User: A phenylalanine on one strand of my target, a GPP34 family phosphoprotein from Crossiella, sits in the middle of the site a minibinder covers. How do mutations around it fare?

Target: MPMNDAPSALVDDFALLLLTEDGQFATRRSLDGLFAVALLIELAQLERLELFGDDNRLFVSDDSDTGVPALNEALATLEEHKGSVIKEAIARLSTGQKDRVLGRLVAEGALESRTERRRLVFTNTTWHLVDTARRNKIHADIKAVLFGAEDPAEQDELIVGLLSAAALVKIVAGRSKTAKQIAEKLWERYPVAGVVIDLGVQGVPEGIIPPI

Starting binder: GREKILKKMYEFFLDQYKKNGGKIPKKSLEIFYEQMEERFEKYSKSPIAQKYWNKFLKLYNKIKKGLE

Modelled complex:
């Protein structure tokens, strides 16, 4: 059976991009929250969401089957909690989202998980890249956007916008000031998805961020 | 489908009106109007859109008259 007939979700590409060589992720922000933002961005891209009121209350405008189970589940959650501000919508979508995204990538053969037991009761889980071609293509496509490629795919621009809002452009472009400047304005081109990027990442908890 | 967005927006607007004791700040009221009008223009031939646009206008005009 073909394992990859379903469309690739924006959140899955984003997750693969953040993976580090030591089996962790290149952010101290909640992965549950960031993955919830990524789901909202894709739903906005698919024209499934509307904003209403001066505080950007979120409504589902089209709840028809997306062809992607993760997006259908997110639509159902948003419909149950219609009229939430973006921060509340993200909180509702965040629960269990890290495990769902990573579990799906493991099931698809893109990642494998490794669990080490410490003191019999403590575990440490790391994730390791299996589908290197898939991850390398995502990285190359995102790098091309950050360095000014003509006519990039809309999903890649939205991923770049999310990276910019989350201060993660460096994972692809290092210290490049030009890449950071290109990324900073990309979400402004997207009326609904841009608002989700701008306001949504602000609502995702941060851990301790090392100073530079 | 998508024309049902006017029903959802009206219901939210009505809920805000009730929760705030019939007080909606003038700036917020005009934002609601602009956003509802934009969607109505998109779906103006839909009976569902017409129904909720008319319900919205009735309440909007009542609130606006009370501000004058």
């Amino acid at each position: 059976m073909p394992m990859n007939d379903a469309p690739s979700a924006l959140v899955d590409d984003f997750a693969l991009l953040l993976l580090t060589e030591d089996g962790q992720f290149a952010t101290r922000r909640s992965l549950d929250g960031l993955f919830a933002v990524a789901l909202l961005i894709e739903l906005a891209q698919l024209e499934r969401l509307e904003l209403f009121g001066d505080d950007n209350r979120l409504f589902v405008s089209d709840d028809s089957d997306t062809g992607v189970p993760a997006l259908n589940e997110a639509l159902a959650t948003l419909e149950e909690h219609k009229g939430s501000v973006i921060k509340e919508a993200i909180a509702r979508l965040s629960t269990g989202q890290k495990d769902r995204v990573l579990g799906r990538l493991v099931a698809e053969g893109a990642l494998e998980s490794r669990t080490e037991r410490r003191r019999l009761v403590f575990t440490n889980t790391t994730w390791h890249l299996v589908d290197t071609a898939r991850r390398n293509k995502i990285h190359a496509d995102i790098k091309a956007v950050l360095f000014g490629a003509e006519d990039p795919a809309e999903q890649d621009e939205l991923i770049v916008g999310l990276l910019s809002a989350a201060a993660l452009v460096k994972i692809v472009a290092g210290r490049s000031k030009t890449a950071k400047q290109i990324a900073e304005k990309l979400w402004e081109r997207y009326p609904v998805a841009g608002v989700v990027i701008d306001l949504g990442v602000q609502g995702v908890p941060e851990g301790i961020i090392p100073p530079i | 489908g998508r024309e049902k967005i006017l029903k959802k927006m009206y219901e939210f607007f009505l809920d805000q009106y009730k929760k705030n004791g019939g007080k909606i700040p003038k700036k917020s009221l005009e934002i609601f109007y602009e956003q509802m009008e934009e969607r109505f223009e998109k779906y103006s031939k839909s009976p569902i859109a017409q129904k909720y646009w008319n319900k919205f206008l009735k309440l909007y005009n009542k609130i606006k008259k009370g501000l004058e």

Reply: That residue is the target's F52, flanked by F59 and the acidic E50 and D54, and the binder meets this surface with its first two helices. All structures and outcomes here are computed, not measured in an assay. Each round is compared with the baseline, the best design so far.

User: The binder's R2, on helix 1, lies against the target's E47 and D62, hydrogen bonding to the E47 backbone and forming a salt bridge with D62. What does R2Q do?

Reply: It is predicted to impair binding, and no reliable pose emerges. Glutamine can hydrogen bond but lacks the positive charge that probably suits this acidic loop region.

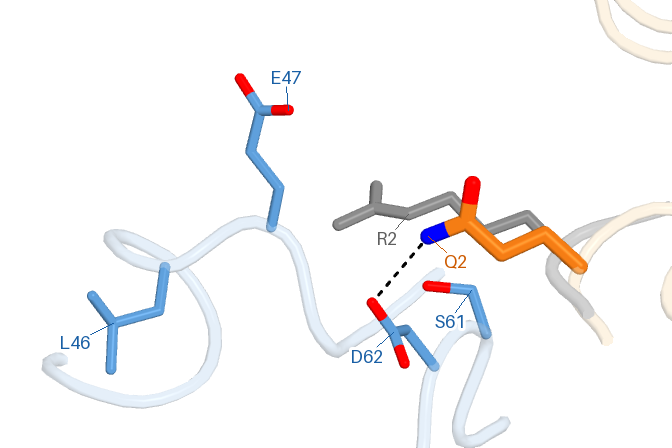
R2Q near the target's E47 and D62, with the old side chain gray, the new one orange and target residues blue. These views use one predicted model apiece and draw its polar contacts as dashes; the discussion ignores those that don't recur across predictions.

User: And R2I, replacing the same salt-bridging arginine?

Reply: This is inferior by the score, again with an uncertain placement. Neither a polar nor a hydrophobic substitute serves, which points to arginine's charge or reach.

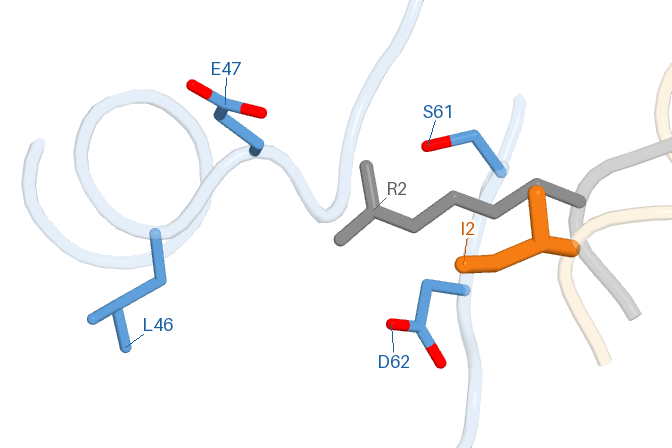
R2I beside the target's L46, E47, S61 and D62.

User: M9, also on the binder's helix 1, touches only the target's F52. What about M9F?

Reply: The modelled interface improves greatly. F9 reaches the target's E50 and F59 as well as F52, so a rigid ring likely fills this space better than flexible methionine. M9F enters the baseline.

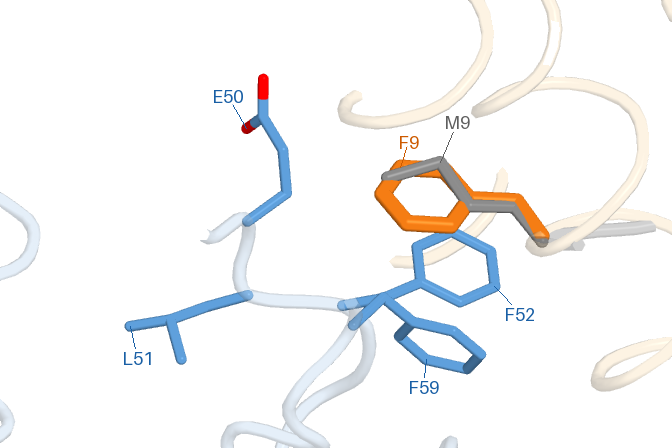
M9F with the target's E50, F52 and F59.

User: Next are F9W and Q35L. F9 has those three contacts, while Q35, on the binder's helix 2, rests on the target's F52 and hydrogen bonds to the G53 backbone.

Reply: The pair is far inferior by the score and yields no dependable pose. Tryptophan may be too bulky, and leucine cannot make that hydrogen bond, but their effects cannot be separated.

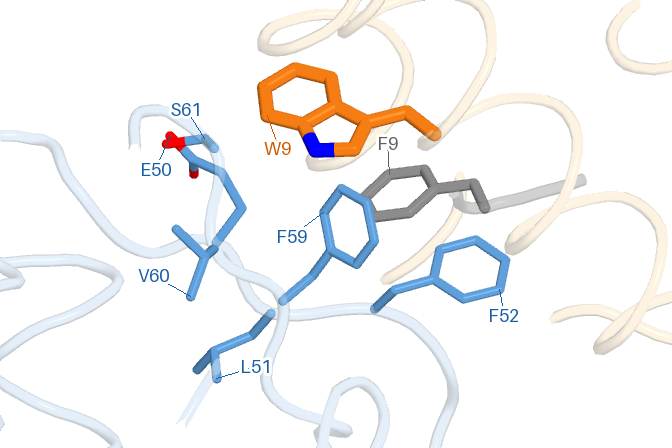
F9W among the target's E50, F52 and F59.

User: What of Q35V with R39K? Besides Q35's hold on F52 and G53, this involves the binder's R39, which forms a salt bridge with the target's E50.

Reply: Together they are predicted to impair binding severely, leaving the binder's position unresolved. Valine loses the amide, and lysine keeps the charge with a shorter reach. Either could matter.

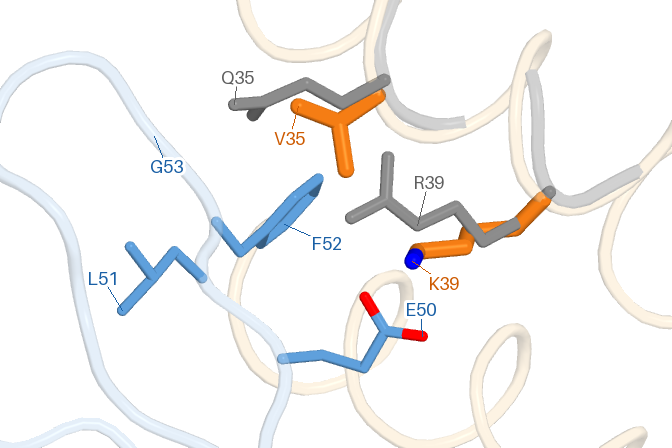
Q35V and R39K laid onto the earlier pose, near the target's E50, F52 and G53.

User: And Q35I alone, at that same contact with F52 and G53?

Reply: The modelled interface deteriorates sharply, with no trustworthy pose. A single mutation here is therefore enough. All three hydrophobic replacements lack the hydrogen bond to the target's backbone, a plausible common cause.

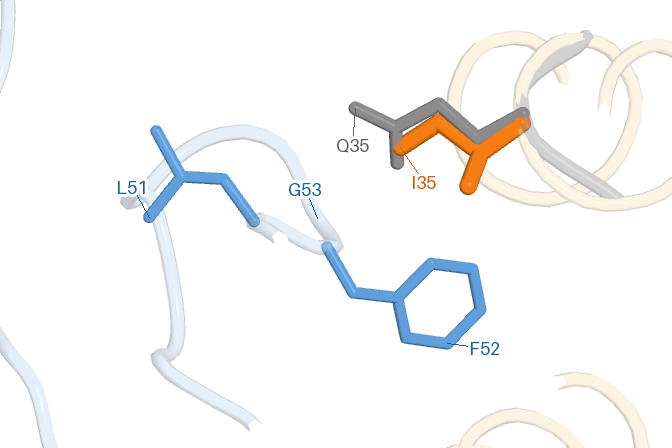
Q35I laid onto the earlier pose, beside the target's F52 and G53.

User: Now F9M with G66K. F9 touches the target's E50, F52 and F59, while G66, on the binder's helix 3, has no lasting contact.

Reply: This variant is much inferior by the score. M9 touches only F52, K66 stays clear of the target, and the binder's R2 stops packing against E47. Undoing M9F is the likely cause, given the earlier round.

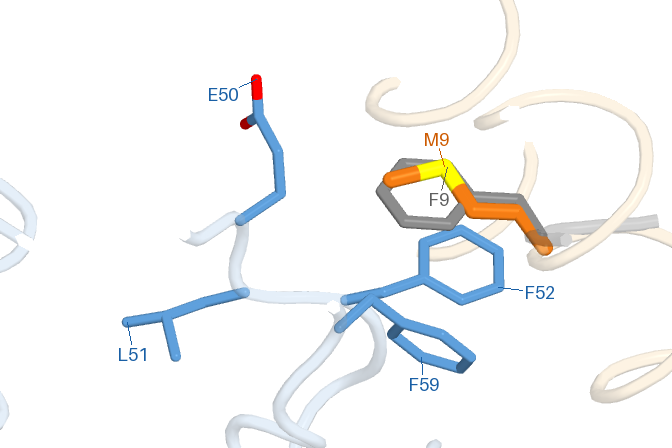
F9M near the target's E50, F52 and F59.

User: The binder's I31, on helix 2, lies against the target's G53 and D54. How does I31T fare?

Reply: It is predicted to improve binding and is carried forward. T31 touches the same two residues, so the contacts do not explain the gain. A smaller, polar side chain may be more comfortable beside an aspartate.

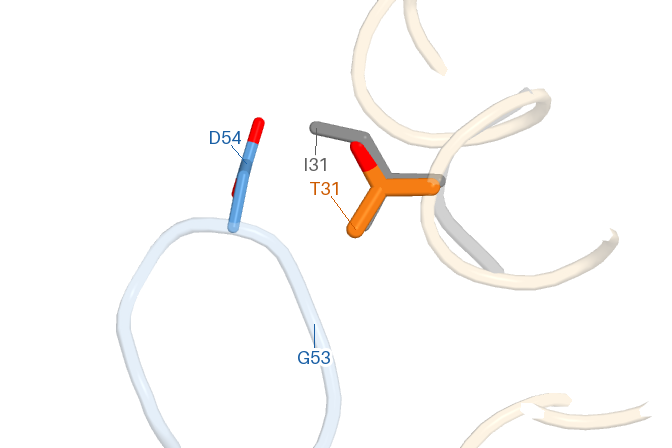
I31T against the target's G53 and D54.

User: What about K8F? On helix 1, the binder's K8 leans on the target's F59, hydrogen bonds to the V60 backbone and forms a salt bridge with E79.

Reply: The modelled interface deteriorates. F8 touches the target's F59 and K82 but makes neither polar interaction, and the added packing apparently does not repay that loss.

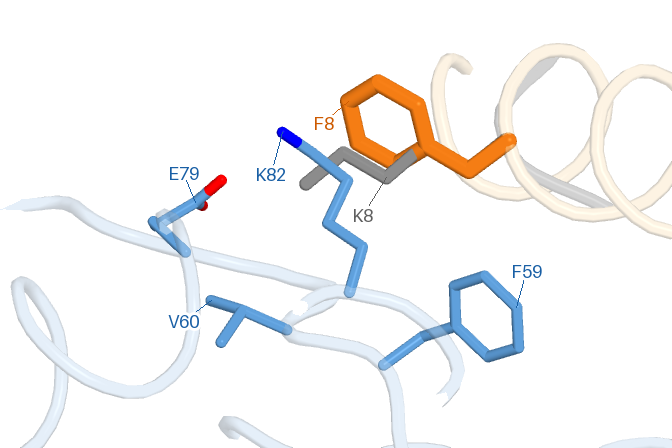
K8F with the target's F59, V60, E79 and K82.

User: Take R2N with I5K. The binder's R2 engages the target's E47 and D62, close to the like-charged R48, and its I5 sits against E50 and S61.

Reply: A large impairment of binding is predicted, and no pose is reliable. Losing arginine fits the earlier results at position 2. Lysine may also disturb the packing at position 5, but this round cannot show that.

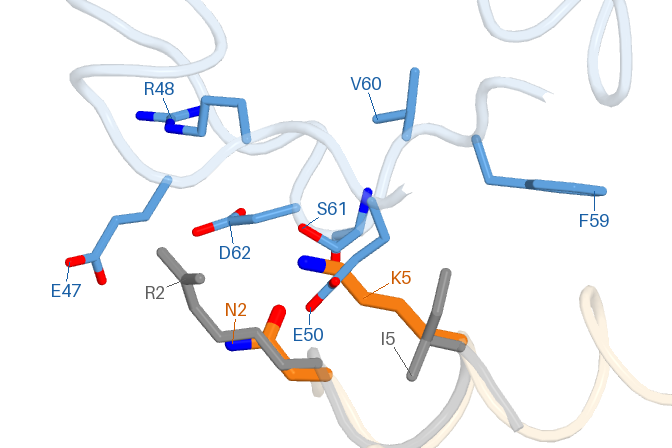
R2N and I5K laid onto the earlier pose, near the target's E47, E50, S61 and D62.

User: Then F32Y with S44K? The binder's F32, on helix 2, covers the target's F52 and G53, and its loop residue S44 makes no regular contact.

Reply: The pair is superior by the score, and both join the baseline. Y32 keeps the same partners and K44 has none, so the contacts offer no explanation. Tyrosine's hydroxyl might suit the interface edge, or lysine might complement an acidic target, but neither mutation is tested alone.

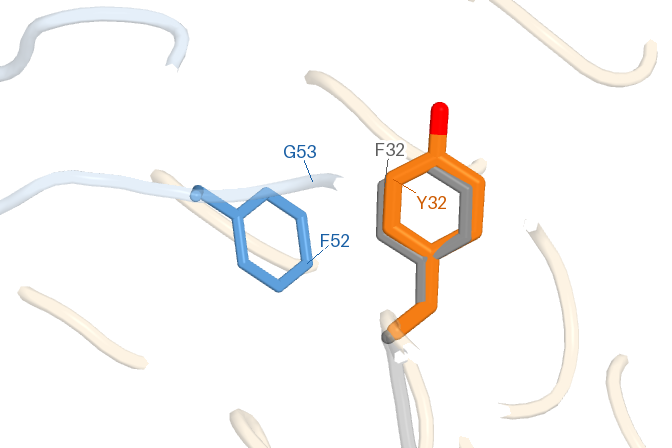
F32Y over the target's F52 and G53.

User: How about I5A with F9L? Both binder residues touch the target's E50, with I5 also on S61 and F9 on F52 and F59.

Reply: The modelled interface deteriorates badly, and the binder has no convincing placement. Shrinking two neighbours on one helix face probably removes too much packing.

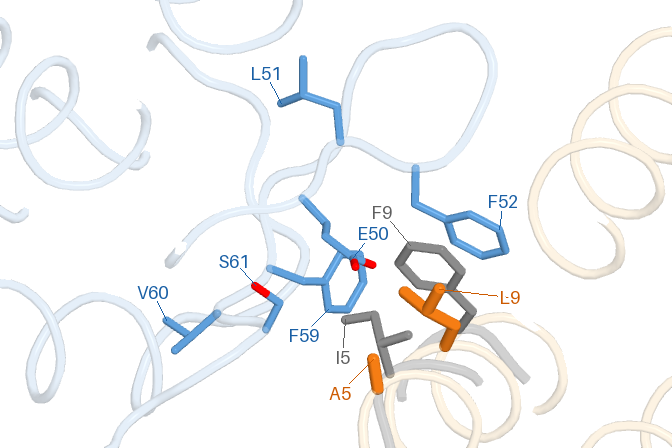
I5A and F9L near the target's E50, F52, F59 and S61.

User: And I5L with F9L, starting from those same contacts?

Reply: This too is far inferior by the score, though a pose is obtained. L5 retains the target's E50 and S61, while L9 keeps F52 and F59 but misses E50. The binder's K8 loses its packing on F59, and its R39 gains a hydrogen bond to the target's L51 backbone. The missing ring is a reasonable suspect, although I5L may contribute.

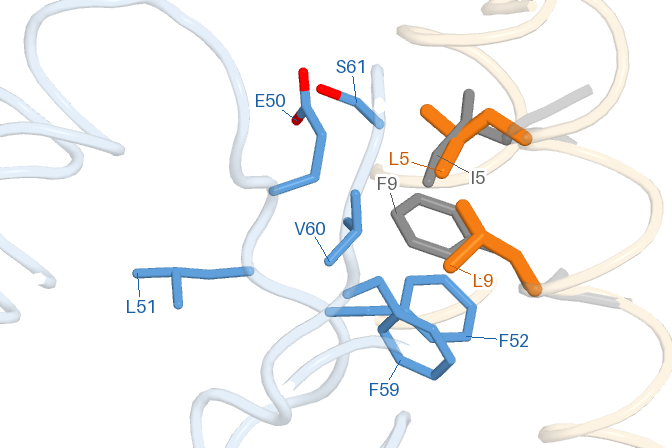
I5L and F9L with the target's E50, F52, F59 and S61.

User: Next come S28T and K58E. The binder's S28, on helix 2, hydrogen bonds to the target's D54, and its K58, on helix 3, has no consistent partner.

Reply: Predicted binding is about unchanged, so the baseline stands. T28 keeps the hydrogen bond, as its hydroxyl allows, and also packs against D54. E58 stays out of contact.

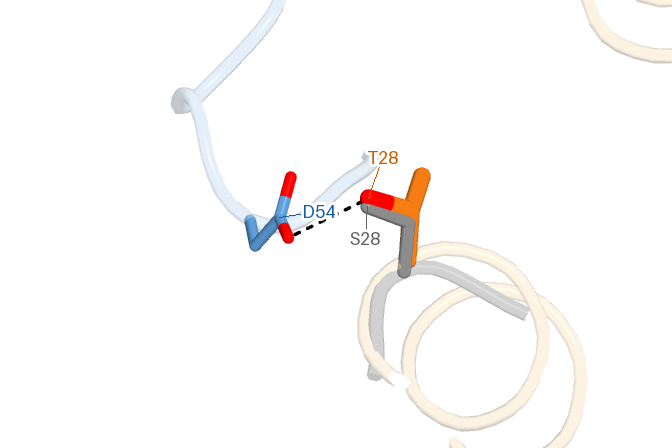
S28T beside the target's D54.

User: What about F9E with T31I? The binder's F9 sits on the target's E50, F52 and F59, and its T31 on G53 and D54.

Reply: They are predicted to impair binding heavily, with no credible pose. Glutamate would put a negative charge beside E50 and two aromatic rings, while T31I reverses an earlier gain. Both probably cost something.

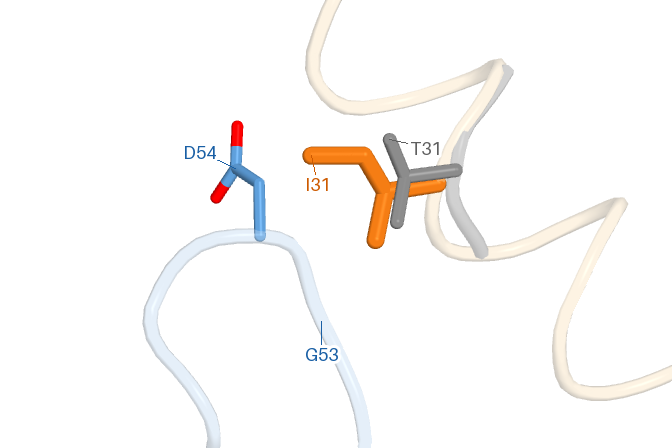
T31I laid onto the earlier pose, by the target's G53 and D54.

User: And S28T by itself, replacing the serine that bonds to D54?

Reply: The modelled interface deteriorates greatly. T28 has no stable contact this time, and helix 1 rearranges its contacts: the binder's I5 trades the target's E50 for F52 and F59, K8 shifts its packing from F59 to E79, and R2 moves away from R48. Threonine kept its bond alongside K58E, so it evidently can fit. Why that distant mutation makes a difference is unclear.

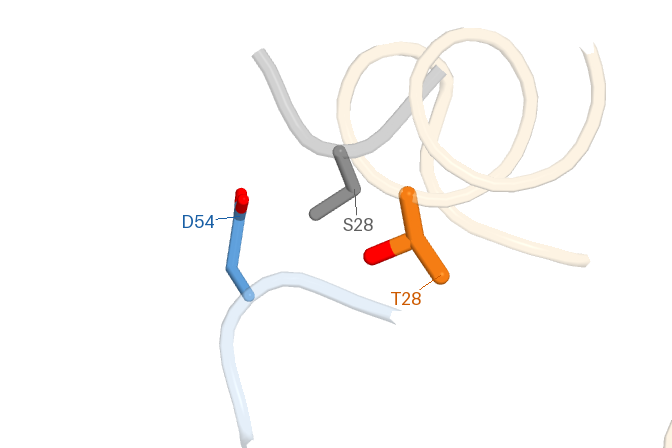
S28T near the target's D54.

User: The binder's E3 and N20, both in helix 1, have no persistent target contact. What do E3D and N20G do?

Reply: They are about level with the baseline by the score and are not adopted. Neither new residue engages the target, which probably explains the indifference.

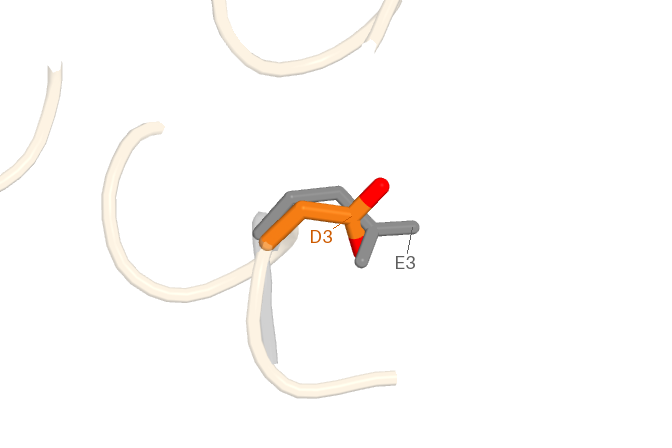
E3D, with no target residue close enough to draw.

User: And N20G with E30N, where the binder's E30, on helix 2, likewise has no steady partner?

Reply: The modelled interface is essentially unchanged, and the baseline stays. G20 and N30 also remain off the target, so these positions appear tolerant of the substitutions.

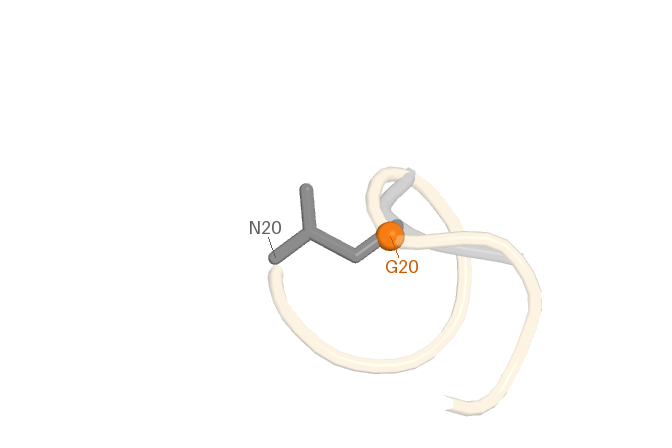
N20G, with no target residue near enough to show.

User: Which design is best overall, and what does this target want?

Reply: The best carries M9F, I31T, F32Y and S44K. It is far superior to the start by the score, and its interface is predicted with confidence.

Final binder: GREKILKKFYEFFLDQYKKNGGKIPKKSLETYYEQMEERFEKYKKSPIAQKYWNKFLKLYNKIKKGLE

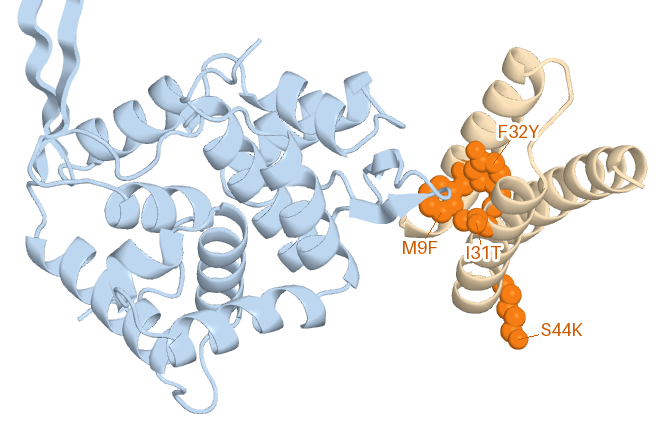
The final complex, with the target pale blue, the binder pale orange and the side chains that differ from the start as orange spheres.

The predictions favor an aromatic centre ringed by polar contacts. Phenylalanine at binder position 9 spans the target's E50, F52 and F59. The binder's F12, Y32 and M36 also cover F52, and I5 packs on E50 and S61, although F12 and M36 are never varied.

Around that centre, they favor arginine at binder position 2 for the target's E47 and D62, lysine at 8 for V60 and E79, and glutamine at 35 for the G53 backbone. Near the target's D54 they prefer small hydroxyl side chains, serine at 28 and threonine at 31. The binder's R39 pairs with E50, though its importance is not isolated.

They disfavor uncharged replacements at positions 2 and 8, aliphatic residues at 35, and threonine at 28 on its own. Every variant that gives up F9 also fares far worse, though each carries a second mutation. The mutations tried at 3, 20 and 30, away from the interface, make little predicted difference.